Client: The target is a WH2 domain-containing protein from Agaricomycetes: MPSKLAFLQALIIELGLYTSMPSLPNSLRAAKAVLKSQVFLNVRDYLAVRQQGVDALREVMHPSRSALMREIRGGKKAPRKTVKDRGLDVLLVTCYR

The starting nanobody, numbered sequentially along its chain, is: QVQLQESGGGLVQAGGSLRLSCAASEHAFGSYIGGWFRQAPGKEREFVAAINRSGTNTYYADSVKGRFTISRDNAKRTQYLQMSSLKPEDTAVYYCAAFGLFFDGGKIEPIFYWGQGTQVTVSS

This is the structural model for those sequences.
């Protein structure tokens, strides 16, 4: 059974992140920090494509937090209750609370 | 199902080099991320290196970056770990891995296949 750290490491690799950095994070805190700093994903898109795989998820990711926030301000946003305590909550940015 | 078998482990002096190989079954090896993990006595299994499915991107733990090189040959269903400048703290059982993530019903479900492990011992 993979540890929580191994899971986040696999997610970073699957999303194609951190290739310009000196190494893959080897602590849970560092792995979470990488995901939060580099993944900008509208919850509505996540919910729409989450069953289609990591490649579909990568296609709906934004290149920056600013790009994501422009989309959210344009009215594309998700119900705030859908994000809590999910395996992917570290990836999600919400405009609600 | 992916079955993995490591080879190339052994005893080596500090500063030496060793190349580990991992042969995969004929099924689907190129459909997974390749990886190497290691476990020293009394410690948890830790990440060492990974390589994406096509072999174009590599990832390393801080402790081995610059000394270890992961590669793969999908036509031969094989991946490799070239280890150089070995230190006693590299002593461990090294496990070949093939892995990926599925998105299933709102959850990510990891798939990890592991080899049996090969012992690497680095003497001072």
């Amino acid at each position: 059974m993979p540890s929580k750290l191994a899971f986040l490491q696999a997610l970073i690799i699957e999303l194609g992140l951190y290739t310009s950095m000196p190494s893959l994070p080897n602590s849970l805190r560092a792995a979470k920090a990488v995901l939060k700093s580099q993944v900008f994903l509208n919850v509505r898109d996540y919910l729409a494509v989450r069953q289609q795989g990591v490649d579909a998820l990568r296609e709906v990711m934004h290149p920056s937090r600013s790009a994501l926030m422009r989309e959210i301000r344009g009215g594309k946003k998700a119900p705030r209750k859908t994000v809590k305590d999910r395996g992917l909550d570290v990836l999600l940015v919400t405009c609600y609370r | 199902q992916v079955q993995l078998q490591e080879s190339g482990g052994g005893l080596v002096q500090a500063g030496g080099s060793l190349r580990l190989s991992c042969a995969a079954s004929e099924h689907a090896f190129g459909s997974y991320i390749g990886g190497w993990f290691r476990q020293a006595p009394g410690k948890e299994r830790e990440f060492v290196a990974a390589i994406n499915r096509s072999g174009t991107n590599t990832y390393y733990a801080d402790s081995v970056k610059g000394r270890f090189t992961i590669s793969r040959d999908n036509a031969k269903r094989t991946q490799y770990l070239q280890m150089s400048s070995l230190k006693p703290e590299d002593t461990a059982v090294y496990y070949c891995a093939a892995f990926g993530l599925f998105f299933d019903g709102g959850k990510i479900e990891p798939i990890f296949y592991w080899g049996q492990g090969t012992q690497v011992t680095v003497s001072s």

Consultant: All structures and binding outcomes here are computed predictions, not measurements.

Client: Is L101V+K107G+P110A bad news for binding?

Consultant: No, predicted binding rises sharply. In the binder's CDR3, Val101 keeps leucine's contacts with target Ala10, Leu11 and Glu14, including a backbone hydrogen bond to Glu14, but leaves Phe7. Ala110 keeps target Phe7 and loses Pro2. Gly107 grazes target Tyr46, Asp85 and Arg86, where lysine had no steady partner. Smaller residues may let the loop settle better, though no single edit can take the credit. This mutant becomes the current lead.

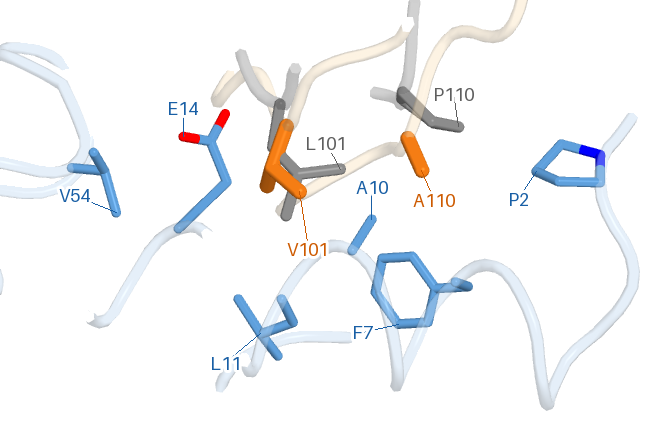
L101V and P110A near target Pro2, Phe7, Ala10, Leu11 and Glu14, with old side chains gray, new ones orange and target residues blue. The close-ups each come from a single predicted structure, whose polar contacts are dashed; some don't hold up in repeat predictions, and the text doesn't count them.

Client: Is F103V+G107P+F112L a poorer binder than the current lead?

Consultant: Yes, it is predicted to be far poorer, with no reliable placement on the target. In the lead, Phe103 lies against target Arg50, Gly53, Val54 and Leu57, and Phe112 covers Pro2, Ala6 and Ala10. Losing both rings while stiffening CDR3 with proline may be too much.

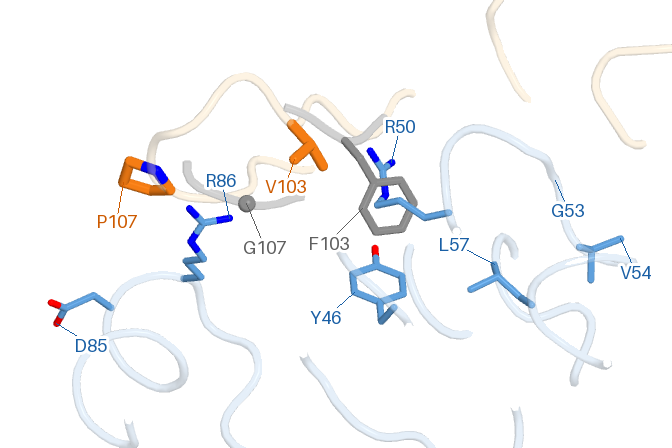
F103V and G107P near target Arg50, Val54, Leu57, Asp85 and Arg86.

Client: Could V101Y give a tighter hold?

Consultant: No, the modelled hold is much looser, and the binding position becomes uncertain. Val101 nestles against Ala10, Leu11 and Glu14 on a target helix, where a tyrosine ring probably lacks room.

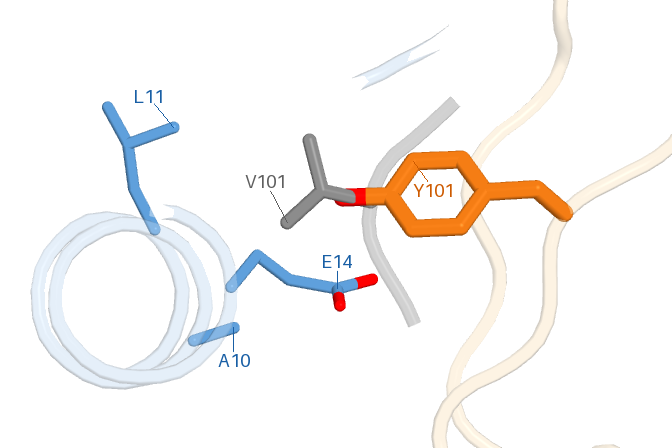
V101Y laid onto the current lead's pose, beside target Ala10, Leu11 and Glu14.

Client: What does Y59H do to affinity?

Consultant: It greatly reduces predicted affinity, leaving no trustworthy arrangement of the complex. Tyr59, in CDR2, rests on target Ile13 and Tyr18. The smaller, more polar histidine likely covers that hydrophobic patch poorly.

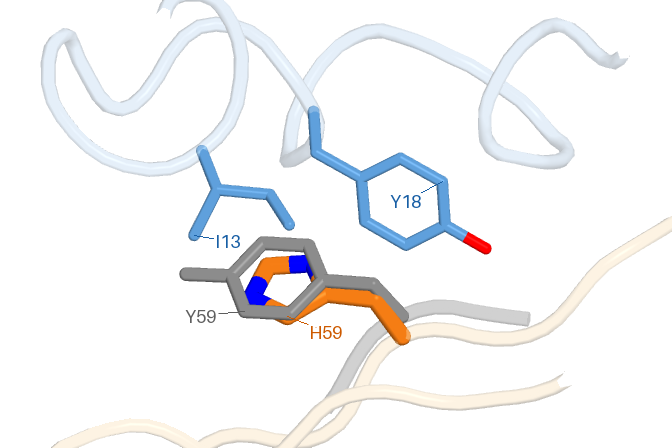
Y59H beside target Ile13 and Tyr18.

Client: Does V101K spell trouble for binding?

Consultant: Yes, predicted binding suffers badly, and the binder finds no clear seat. Target Glu14 might seem a partner for lysine, but valine also touches nonpolar Ala10 and Leu11. Together with the tyrosine result, this suggests a site for a compact hydrophobic residue.

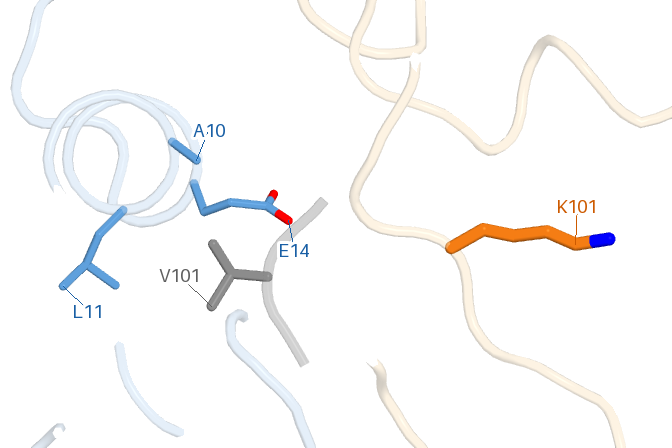
V101K laid onto the current lead's pose, beside target Ala10, Leu11 and Glu14.

Client: Does Y59T+F103W+F112E bind less well than the current lead?

Consultant: Yes, far less well in the prediction, which yields no dependable complex. Threonine removes the ring against target Ile13 and Tyr18, tryptophan adds bulk near Val54 and Leu57, and glutamate brings charge to nonpolar Pro2, Ala6 and Ala10. Any of these could contribute.

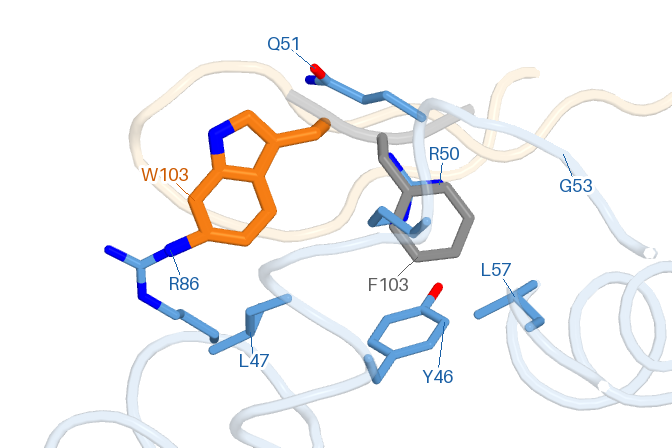
F103W near target Tyr46, Arg50, Gln51, Gly53 and Leu57.

Client: Could I33Q+F103W+I108G tighten the grip?

Consultant: No, the expected grip is much looser. Gln33, in CDR1, stays against target Ile13 and adds hydrogen bonds to Glu14 and the Ala10 backbone, but binder Val101 loses its hold on Glu14. Trp103 trades target Arg50 for Leu88. Gly108 only brushes the area where isoleucine met target Phe7, Leu11 and Gly87. The new hydrogen bonds apparently cannot repay the losses.

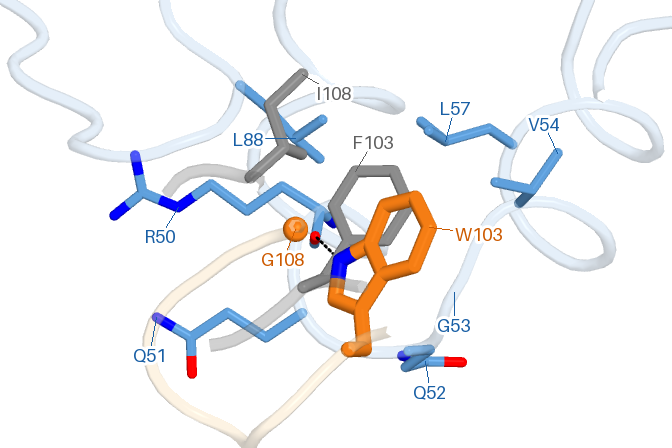
F103W and I108G near target Arg50, Gly53, Val54, Leu57 and Leu88.

Client: How does I108F affect affinity?

Consultant: It raises predicted affinity. Isoleucine touched target Phe7, Leu11 and Gly87, while Phe108 keeps Gly87 and reaches Tyr46, Arg50, Gly53, Val54 and Leu57. The larger ring seems to fill this mostly hydrophobic site well. It takes over much of the surface held by binder Phe103, which now lies against target Arg50 and Gln51. This mutant becomes the current lead, keeping the earlier three edits.

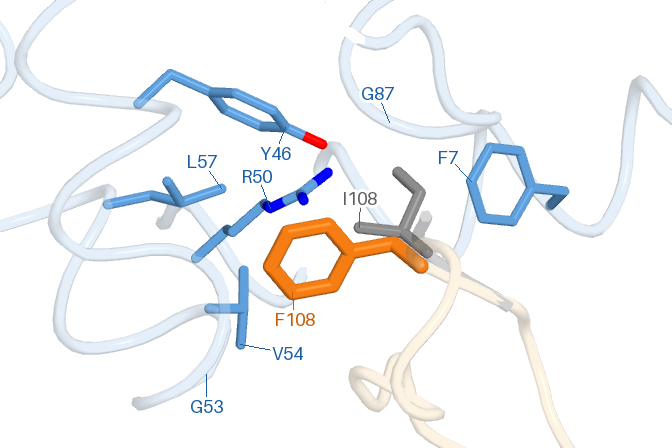
I108F among target Phe7, Tyr46, Arg50, Val54, Leu57 and Gly87.

Client: Is F103Y bad news for binding?

Consultant: No, the prediction is neutral. Tyr103 keeps phenylalanine's contacts with target Arg50 and Gln51 and adds a hydrogen bond to Arg50. That bond may gain little over bonding with water. The current lead keeps Phe103.

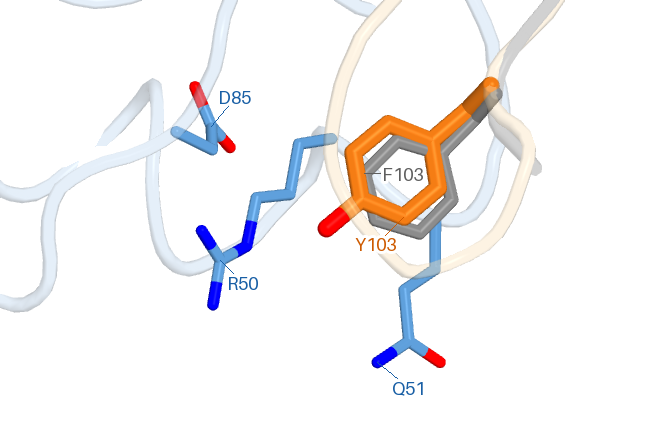
F103Y beside target Arg50, Gln51 and Asp85.

Client: Is Y59H+F99M+F108L a weaker binder than the current lead?

Consultant: Yes, it is predicted to be much weaker, and its placement is unresolved. It replaces Tyr59, now against target Ile13, Tyr18 and Leu24, along with Phe99 on Ala10 and Ile13 and Phe108 near Val54 and Leu57. Y59H alone was very costly in the earlier lead, so the other edits cannot be judged separately.

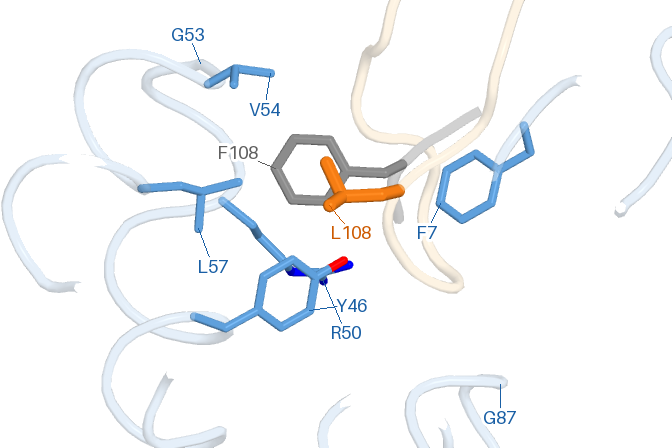
F108L near target Tyr46, Arg50, Val54, Leu57 and Gly87.

Client: Might Y59T+E109L+F112E hold the target more tightly?

Consultant: No, the computed hold is far looser, without a credible binding position. Binder Glu109 only skims target Phe7 and Arg86, so the likelier costs are losing Tyr59's ring and putting charge where Phe112 meets target Pro2 and Ala6. The mutant does not separate them.

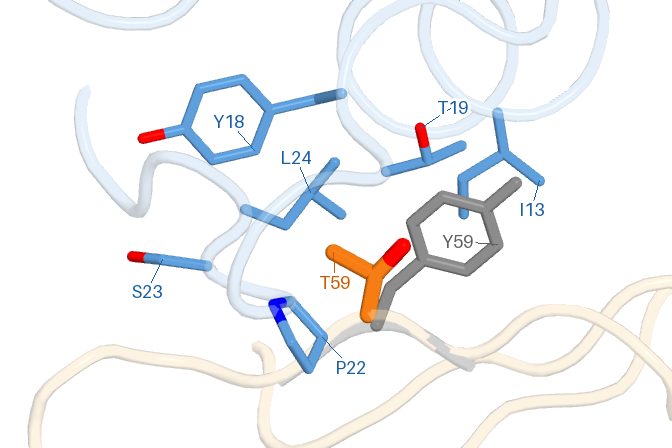
Y59T laid onto the current lead's pose, near target Ile13, Tyr18 and Leu24.

Client: What does I33L do to affinity?

Consultant: It leaves predicted affinity about the same. Leucine touches target Ile13 and Glu14 just as isoleucine does, so similar size and hydrophobicity seem sufficient. The current lead keeps Ile33.

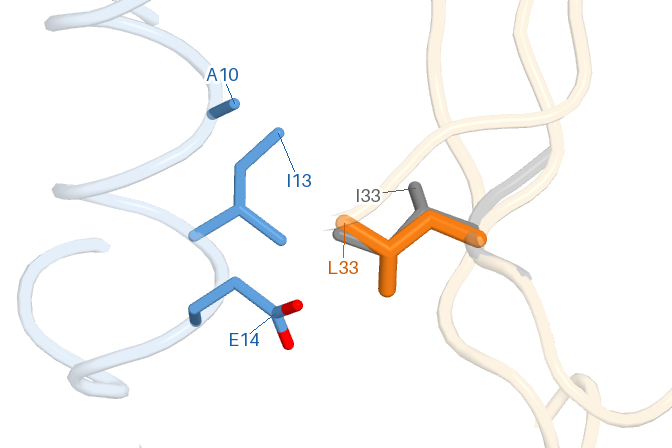
I33L beside target Ala10, Ile13 and Glu14.

Client: Does Y59R+G100A+G107Y hurt binding?

Consultant: Yes, predicted binding falls steeply. Arg59 keeps target Tyr18 but loses Ile13 and Leu24. Ala100, like glycine, only grazes target Glu14, and Tyr107 finds no steady partner where glycine brushed Asp85 and Arg86. Binder Phe108 also slips from target Arg50 and Gly53 toward Leu11. Poorer hydrophobic coverage and a shifted CDR3 could both matter.

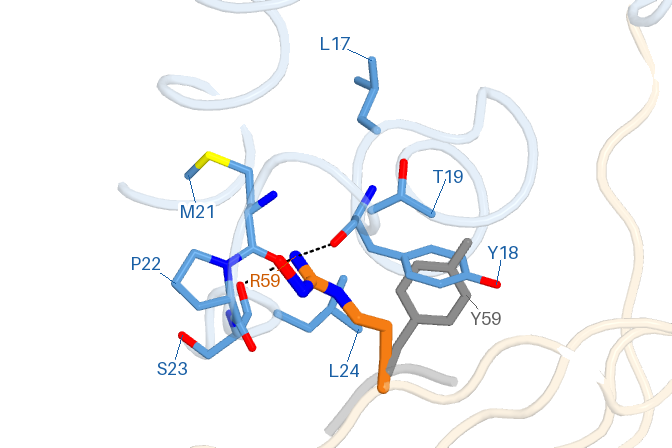
Y59R near target Tyr18, Met21, Pro22 and Leu24.

Client: Is F103L a poorer binder than the current lead?

Consultant: Yes, it is predicted to be poorer. Leucine still touches target Arg50 and Gln51, so the contacts alone do not explain the drop. Since tyrosine is tolerated, a flat ring may suit those long side chains better.

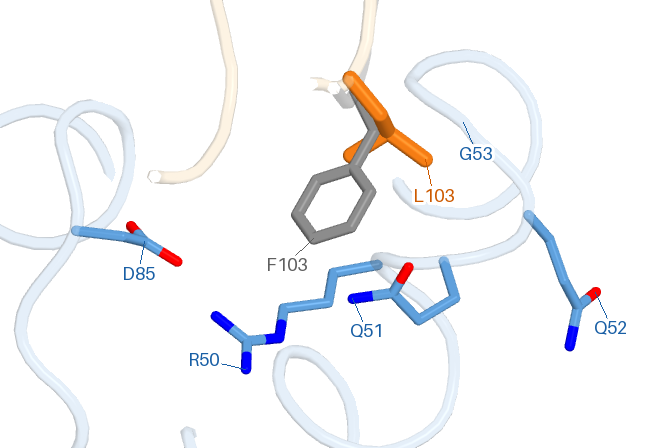
F103L beside target Arg50 and Gln51.

Client: Could R53W+F108L+E109W give a firmer hold?

Consultant: No, the modelled hold is much weaker, and no convincing complex emerges. Trp53, in CDR2, cannot make arginine's salt bridge with target Glu14. Leu108 removes the ring near target Tyr46, Val54 and Leu57, and Trp109 adds bulk beside Phe7 and Arg86. Their shares of the loss are unknown.

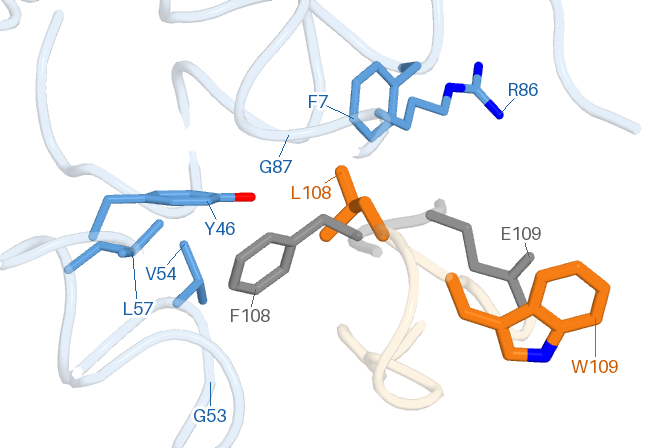
F108L and E109W laid onto the current lead's pose, near target Phe7, Tyr46, Val54, Leu57 and Arg86.

Client: What happens to affinity with G107D?

Consultant: Predicted affinity drops. Glycine lightly touches target Asp85 and Arg86, whereas aspartate puts a negative charge close to Asp85. Repulsion is a likely cause, and lost backbone flexibility may add to it. The current lead keeps Gly107.

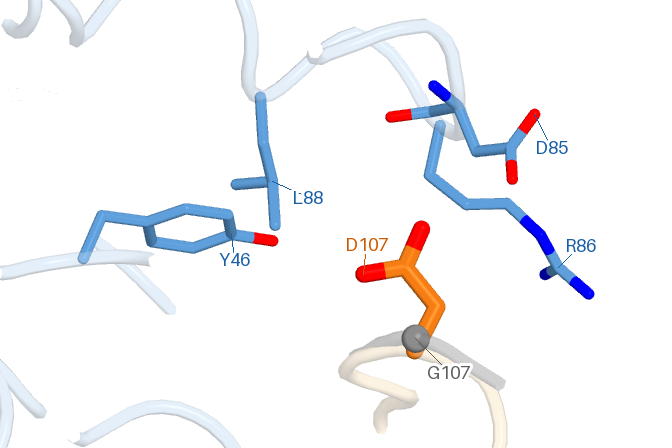
G107D near target Tyr46, Asp85 and Arg86.

Client: Which design comes out best overall?

Consultant: L101V+K107G+I108F+P110A, which has a confidently modelled interface and is predicted to bind far better than the start. Its sequence is: QVQLQESGGGLVQAGGSLRLSCAASEHAFGSYIGGWFRQAPGKEREFVAAINRSGTNTYYADSVKGRFTISRDNAKRTQYLQMSSLKPEDTAVYYCAAFGVFFDGGGFEAIFYWGQGTQVTVSS

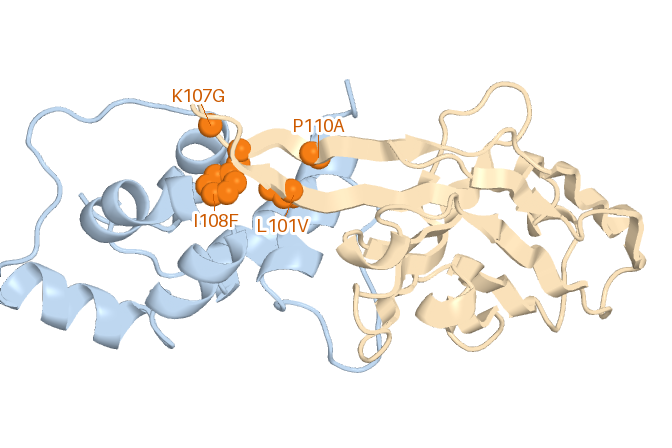
The whole final complex, with the target pale blue, the binder pale orange and side chains that differ from the start as orange spheres.

Client: What does this target want from a binder?

Consultant: The predictions favor hydrophobic coverage of the target helix running through Ala6 to Glu14. That means compact Val101, isoleucine or leucine at binder position 33, and Tyr59 spanning target Ile13, Tyr18 and Leu24. The best design also keeps Phe99, Ala110 and Phe112 along that helix and Arg53 paired with target Glu14, though none is tested alone. Framework Phe47, Tyr60, Asp62 and Lys65 engage the target loop from Met21 to Leu24.

At the neighboring patch, the predictions favor Phe108 against target Tyr46, Val54 and Leu57, phenylalanine or tyrosine at binder position 103 beside target Arg50 and Gln51, and glycine at 107. They argue against a large ring or positive charge at 101, replacing Tyr59, leucine at 103, and negative charge near target Asp85.